Side-chain swaps in a minibinder against a PhnB-like protein

The target is a PhnB-like domain-containing protein from Dyadobacter.

Target sequence: MAIYPFLTFNGNCKEAMRFYQSCFGGELQFTLLGDTPGGGQFPREIRQLVLHASLVSEHVRLFASDLGSEEGVASGNSISLWISIAAPEQLQSVFRKLAQKGEITAPLSPGVLEGQWATLTDRYAVQWIFSATSNQPS

Starting minibinder: GPRRRRLFLELVRTLLKLAREPRRAGSDALEIDRFEIDAENNLDLQAAFNFDGRPIPFYIPIRRLTDAERDELRRLYAEARA

A model of the two together, with the target as the first chain:
């Protein structure tokens, strides 16, 4: 049994997942509608939509699609993705990269090493919580 | 929005046409697992592409189809099952 984030985008899934790869690293894979069997019959605009994407590494499993809601993506405030990073320099680097063109909602401070959180909403309206591993639940 | 809704309608139309005319090399490459339109004209389409021996499932909800859109999609679905 496992639970993983599955993100829905409004046609910009490929760009978003490339951005997350630049922040976290990992192996990024896409299946476009145009690349499916018979996919050449889709209109060009539809052929570029992402059917399924994955970003996977030892520590990261993130999935996404441009499908799933015809009304568009409405960002709620009830879910945040929690990232725990042990090395302080790596935590700072990832936080600053992910915050670019987004909004920092609780700033990165020395208190993060003592169990405080840093939070942001990124440029794709995804909410993130950053913590150091020194305060992880056992 | 209205542009995304139009894209999703065109996506569904094309999927149903593809399901009707399977290619020789990939005759069961697309499977429609659920096609339901409720009393409020909301479409629930669930399908999978079989890709390199692995299914990639997806779903396409479209809310509040017009009666004309509903009748069109039902006709296309019936043809795909024939």
């Amino acid at each position: 049994m496992a639970i993983y984030p599955f993100l829905t985008f409004n046609g910009n899934c490929k760009e978003a997942m490339r951005f997350y790869q630049s922040c976290f690293g990992g192996e990024l894979q896409f299946t476009l509608l145009g690349d499916t069997p018979g996919g050449g019959q889709f209109p060009r605009e539809i052929r570029q939509l992402v059917l399924h994407a994955s970003l996977v590494s030892e520590h990261v499993r993130l999935f996404a699609s441009d499908l799933g809601s015809e009304e568009g993506v409405a960002s709620g405030n009830s879910i945040s993705l929690w990232i725990s990073i042990a090395a302080p320099e790596q935590l700072q680097s990832v936080f600053r990269k992910l915050a670019q063109k987004g909004e920092i909602t609780a700033p990165l401070s020395p208190g993060v090493l003592e169990g405080q959180w840093a939070t942001l909403t990124d440029r794709y309206a995804v909410q993130w919580i950053f913590s150091a591993t020194s305060n992880q639940p056992s | 929005g209205p542009r995304r809704r139009r894209l999703f309608l065109e996506l569904v139309r094309t999927l149903l046409k593809l399901a009707r005319e399977p290619r020789r090399a990939g005759s069961d490459a697309l499977e429609i697992d659920r096609f339901e339109i409720d009393a409020e004209n909301n479409l629930d389409l669930q399908a999978a592409f079989n890709f390199d021996g692995r299914p990639i499932p997806f779903y396409i909800p479209i809310r509040r189809l017009t009666d004309a859109e509903r009748d069109e999609l039902r006709r296309l679905y019936a043809e795909a099952r024939a």

All structures are predicted, and each outcome comes from comparing computed interfaces, not from measurement.

The first variant, F8M/P22E, is set against the starting design, which serves as the reference until outranked. Binder F8, in helix 1, rests against target L67, S69 and E70, while binder P22 has no steady partner. The ranking is essentially unchanged, and neither swap is kept. M8 only grazes the target loop and E22 hardly reaches target G38, but binder R4 gains contacts with target N10 and G72, which may offset the lost packing.

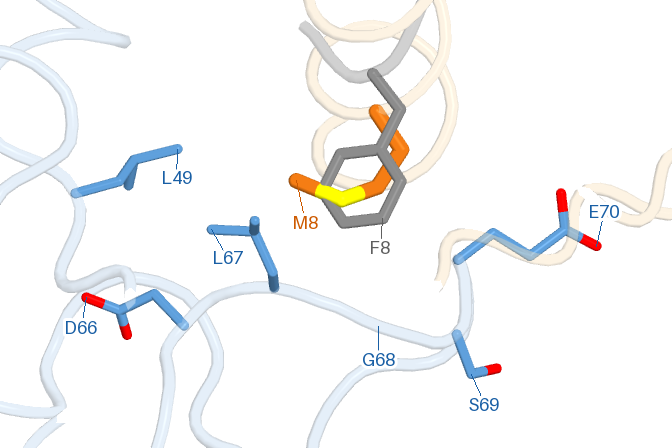
F8M beside target L49 and D66 to E70, with the old side chain gray, the new one orange and target residues blue. Each close-up shows one of several predicted models, with close polar atoms joined by dashes; the text follows the consensus of the predictions, so the two can differ.

In L7R/R63P, binder L7 starts out against target E45, and binder R63 has a salt bridge to target E71 and a backbone hydrogen bond to target E70. Computed binding holds about level, so the reference stays. R7 lies against target L49 and P63 against target E70, while binder R4 picks up hydrogen bonds. The salt bridge appears dispensable, at least in this combination.

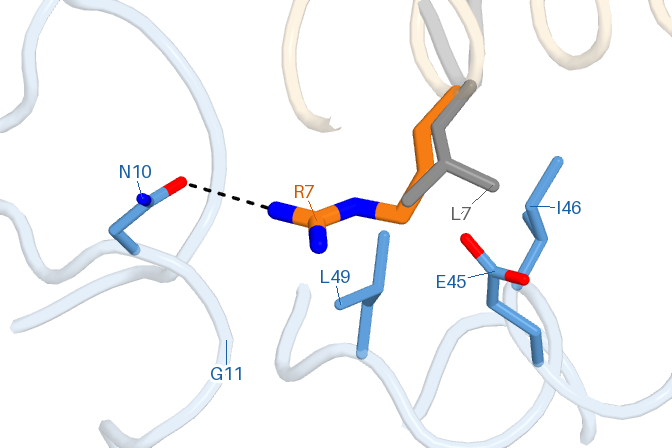
L7R with target N10, G11, E45, I46 and L49.

F8Y/F49R alters the binder ring that meets target L67, S69 and E70, along with a strand 2 ring that touches target T36, F42 and L51. This variant is a poorer predicted binder and is dropped. It cannot be placed reliably on the target, so there are no new contacts to read. A charged arginine plausibly suits that largely nonpolar patch badly, though the tyrosine hydroxyl could also contribute.

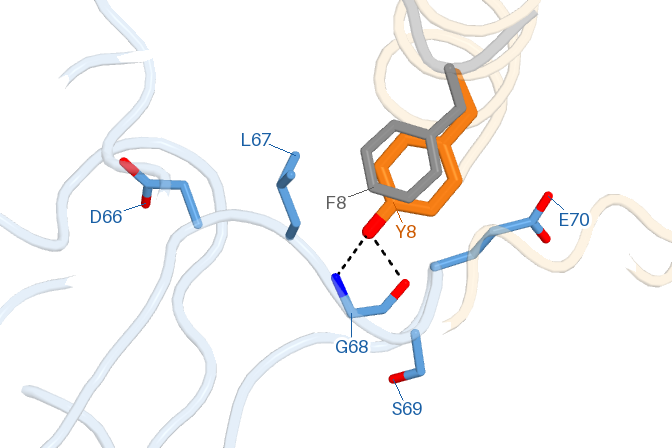
F8Y beside the target stretch from D66 to E70.

E10D/L18M changes two helix positions, where binder E10 touches target P43 and binder L18 lies against target G38, Q41 and F42. The variant ranks about even with the reference and is set aside. The shorter D10 only brushes target P43 and I46, and M18 retains target G38 and F42. Modest losses of contact seem tolerable at these sites.

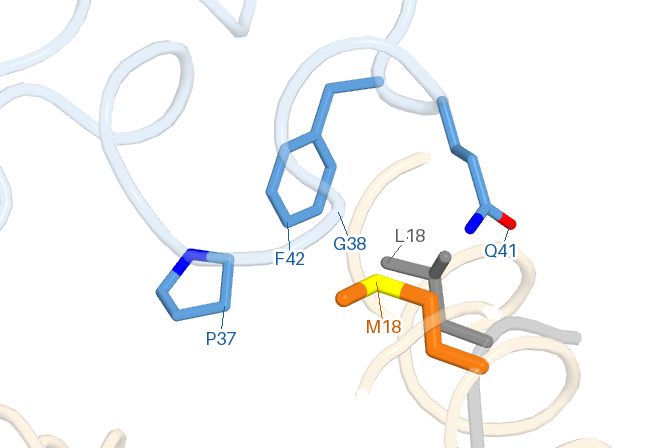
L18M with target P37, G38, Q41 and F42.

E10D/R23L again shortens the binder acid beside target P43, and also replaces an arginine with no lasting target contact. Predicted binding scarcely moves, and the reference is retained. D10 just reaches target I46, and L23 remains without a partner. Both variants containing D10 suggest that close contact with target P43 matters little.

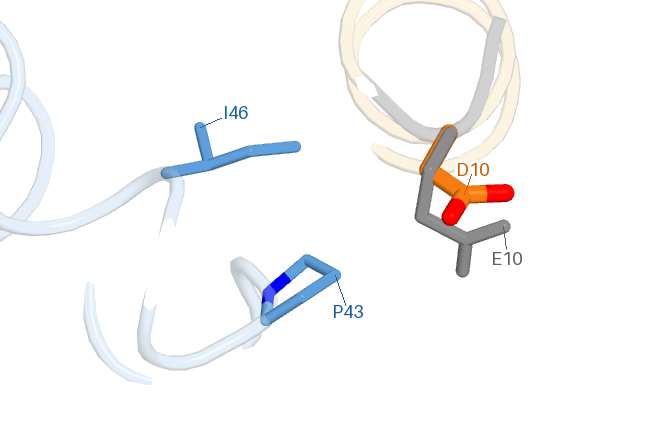
E10D next to target P43 and I46.

In R5E/P61R, binder R5 begins by grazing target E70, and binder P61, in strand 3, sits against target G68. The pair is predicted to boost binding, and the variant becomes the reference. R61 touches target S69 and forms main-chain hydrogen bonds with target G68 and E70, and binder Y59 now also bonds to the backbone of target G68. Proline lacks an amide hydrogen, so its removal probably lets the strand pair with the target loop. That gain seems to outweigh placing E5 near the like charge of target E70.

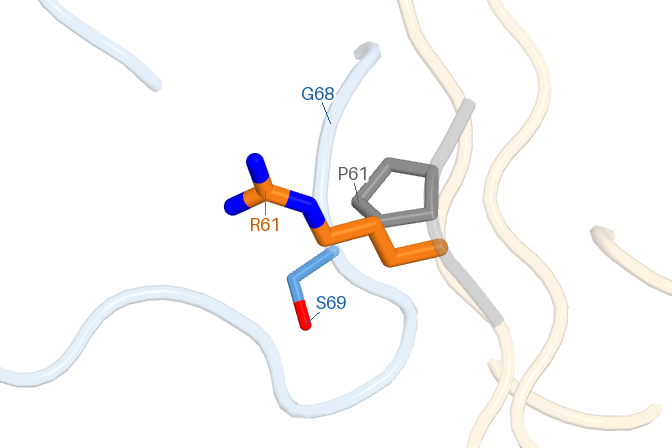
P61R alongside target G68 and S69.

E5R, on its own, restores arginine where the binder's glutamate sits close to target E70. Computed binding goes up, and the swap is carried forward. R5 now lies against that glutamate, and relief of charge repulsion is the likely benefit, although binder R63 loses its backbone hydrogen bond. The new reference differs from the start only by P61R, which isolates that swap as favorable.

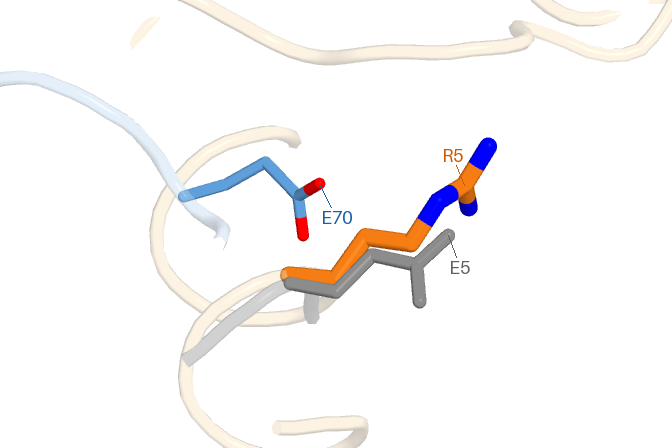
E5R facing target E70.

Y59F/R61P acts on the paired strand, where binder Y59 bonds to the backbone of target G68, and binder R61 to that of target G68 and E70. The variant ranks far lower and is discarded. P61 still touches target G68, but the main-chain bonds from both positions vanish, and F59 only skims target L67 and G68. The return of proline probably breaks the pairing, while any cost of removing the tyrosine hydroxyl cannot be separated out.

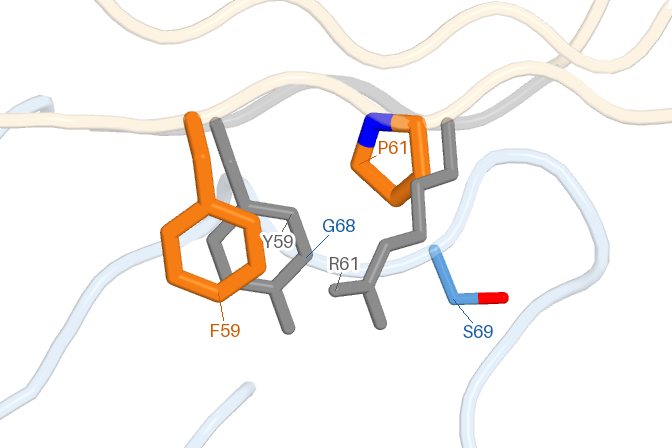
R61P and Y59F with target G68 and S69.

The single swap F8R puts a charged chain in place of the binder ring that contacts target L67, S69 and E70. It is predicted to diminish binding and is not kept. R8 makes a hydrogen bond to the backbone of target G68 but leaves target L67, and binder R4 loses its bonds to the backbone of target D66 and S69. A second arginine one helical turn away may unsettle R4, costing more than the new bond returns.

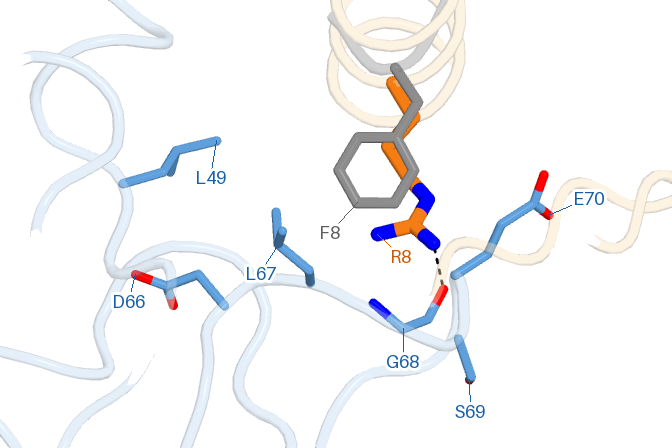
F8R among target L49 and D66 to E70.

F58I/R61D replaces binder F58, which covers target L51 and L67, and binder R61, which pairs with the backbone of target G68 and E70. Computed binding goes down sharply, leaving the reference in place. The contacts explain little of this, since both new residues keep the same partners, although binder L11 and Y59 lose some packing. Aspartate may be repelled by the acidic target loop, or isoleucine may cover the leucines less fully than a ring does.

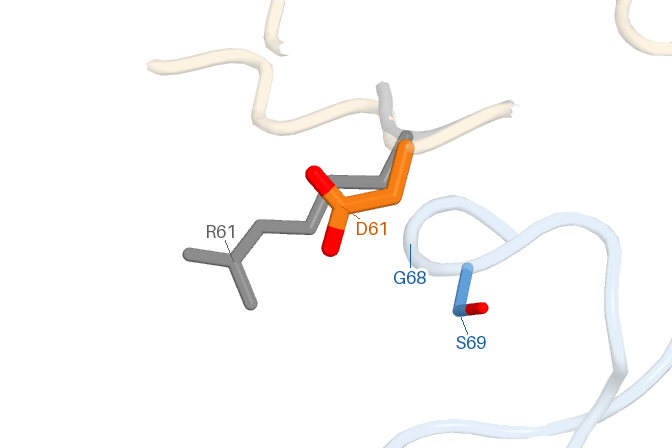
R61D beside target G68 and S69.

P22Q/R63G removes a binder helix proline that has no steady partner, together with the loop arginine that forms a salt bridge to target E71. The result is a better predicted binder, and both swaps enter the reference. Q22 only brushes target P37, as G63 does target E70, so direct contacts do not account for the gain. Glutamine may suit the helix better than proline, or glycine may ease the backbone just past the paired strand.

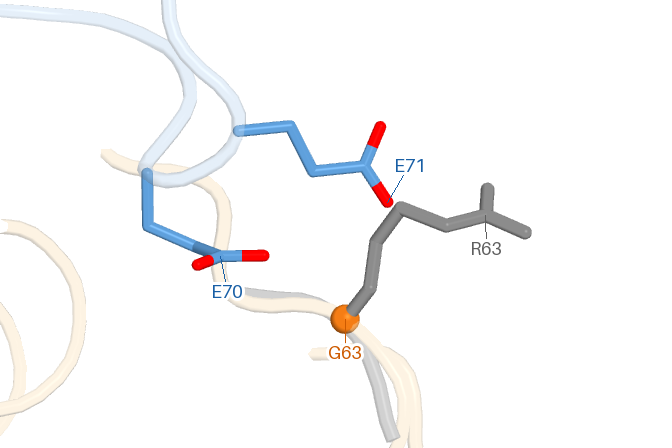
R63G near target E70 and E71.

L15V/L18I brings beta-branched side chains to the helix, where binder L15 touches target F42 and binder L18 now meets only target G38. There is no appreciable change in rank, and the pair is left behind. V15 keeps its partner and I18 spans target G38, Q41 and F42. Losses elsewhere, including the salt bridge from binder R3 to target E45 and the contact of binder L11 with target L33, may cancel that wider reach.

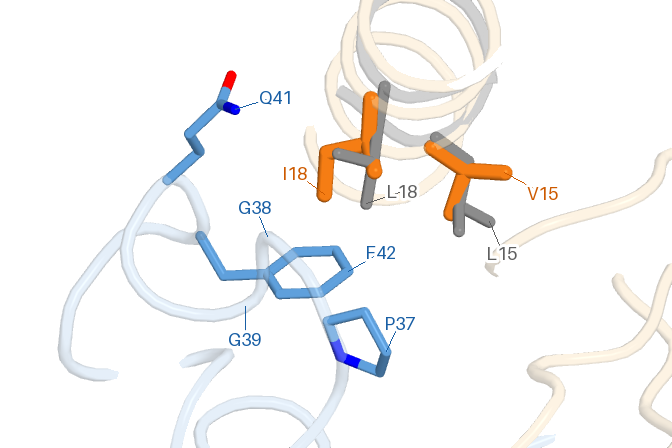
L18I and L15V with target P37, G38, G39, Q41 and F42.

In L11Q/E21F, the outgoing binder leucine nestles among target L33, F42 and I46, and the outgoing glutamate forms a hydrogen bond with target Q41. This is a much poorer predicted binder, and neither swap is retained. No dependable bound arrangement emerges. Burying a polar amide among hydrophobic side chains is a likely cause, but phenylalanine also cannot make the glutamate's hydrogen bond.

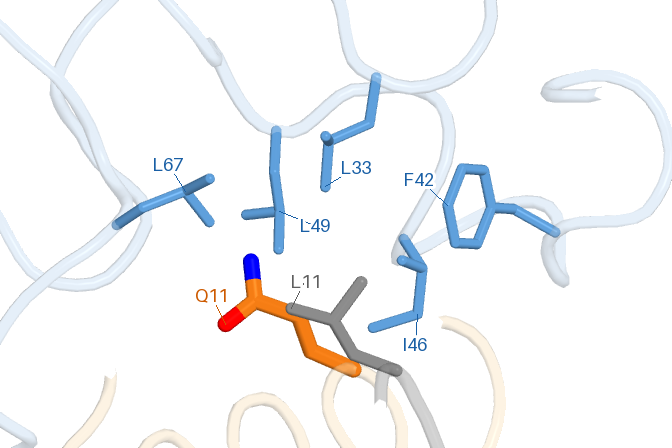
L11Q amid target L33, F42, I46, L49 and L67.

L18I/E36R changes the binder leucine beside target G38 and a strand 1 glutamate with no steady target contact. The variant ranks higher and takes over as the reference. I18 again spans target G38, Q41 and F42, and binder I60 gains contact with target L67, while R36 finds no partner. Broader packing may help, as may a more positive binder facing an acidic site. Because I18 gave no net gain alongside V15, it cannot take the credit alone.

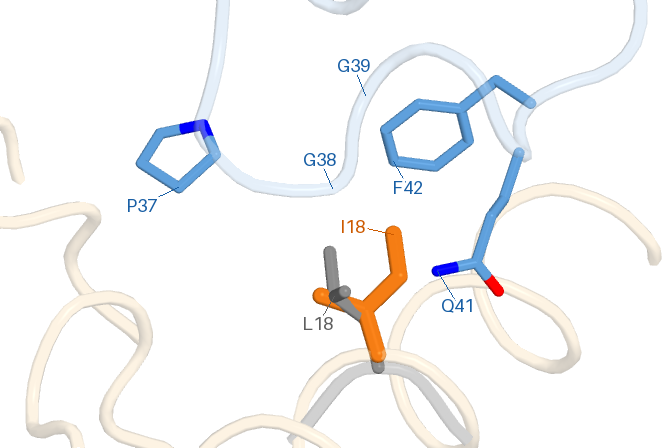
L18I against target P37, G38, G39, Q41 and F42.

T14D/F51A involves binder T14, which lies on target Q41 and F42, and binder F51, a strand 2 ring touching target T31 and P37. Together the swaps are predicted to diminish binding, and they are dropped. D14 keeps only target F42, A51 has no lasting contact, and binder I18, I56 and I60 all lose some packing. Either the gap left by the ring or a carboxylate beside an aromatic surface could loosen the fit.

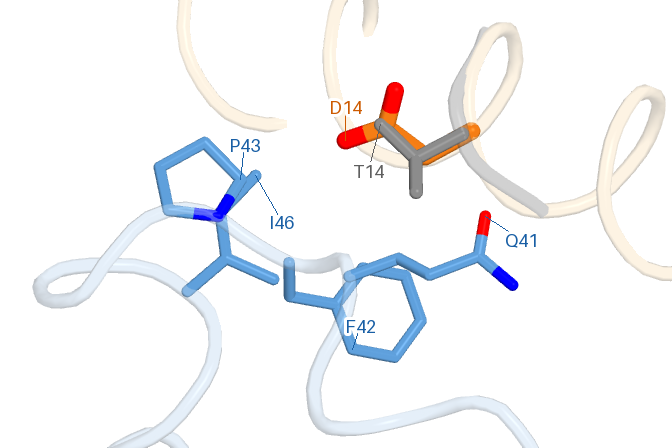
T14D with target Q41, F42, P43 and I46.

In R4N/F8H, binder R4 starts with hydrogen bonds to the backbone of target D66 and S69 and contacts with target N10, E70 and G72. Binder F8 rests on target S69 and E70. Computed binding goes down steeply, so the reference stands. H8 keeps the ring's partners, whereas N4 bonds to target N10 and the backbone of target E70 instead, and binder R3 loses its salt bridge. Asparagine is probably too short to anchor the helix as arginine does, though the more polar histidine may share responsibility.

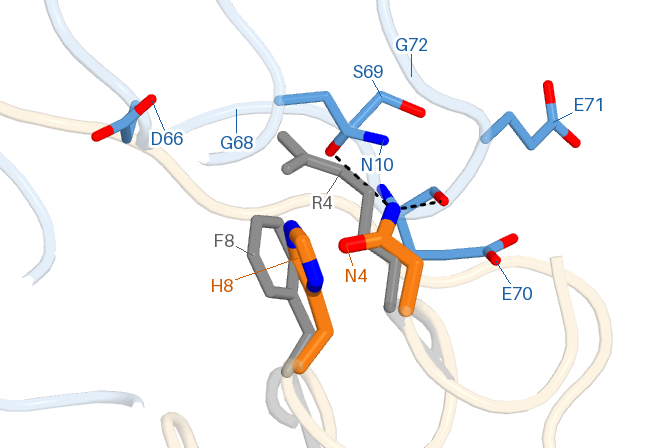
R4N and F8H with target N10, D66 and G68 to G72.

The best design overall carries L18I/P22Q/E36R/P61R/R63G. It ranks far higher than the start, and its interface is predicted with confidence.

Final sequence: GPRRRRLFLELVRTLLKIAREQRRAGSDALEIDRFRIDAENNLDLQAAFNFDGRPIPFYIRIGRLTDAERDELRRLYAEARA

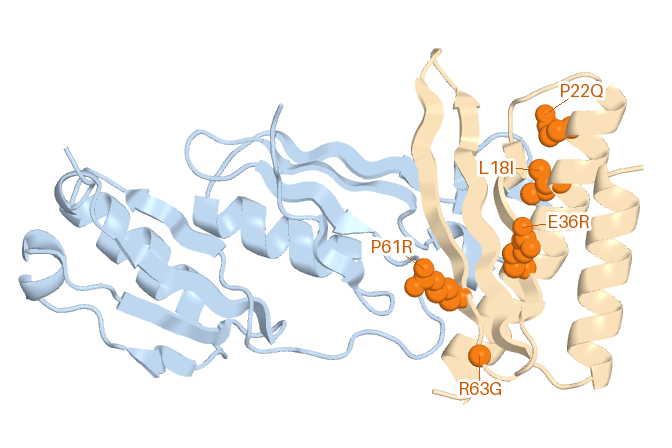
The whole final complex, with the target pale blue, the binder pale orange and side chains that differ from the start as orange spheres.

The predictions favor a binder that holds the target's acidic loop, D66 to G72, largely through its backbone. Binder strand 3 pairs with it at positions 59 and 61, and position 61 needs a free amide hydrogen, with arginine the best residue tried. From the helix, the favored arrangement has a long hydrogen-bond donor in R4, arginine over glutamate at position 5, and a nonpolar side chain, phenylalanine or methionine, at position 8. A salt bridge to target E71 appears unnecessary.

They also favor nonpolar cover for the target's hydrophobic surface. Binder L11 sits among target L33, F42 and I46, the uncharged binder T14 and I18 meet target F42, and binder F49, F51, I56 and F58 spread over target T31, P37, L51 and L67. The clearest things to avoid in the binder are proline at 61, glutamate at 5 and arginine at 8. On the less certain evidence of paired swaps, the predictions also disfavor a short side chain at 4, polar or charged replacements at 11 and 49, aspartate at 14 or 61, and loss of the rings at 51 and 58.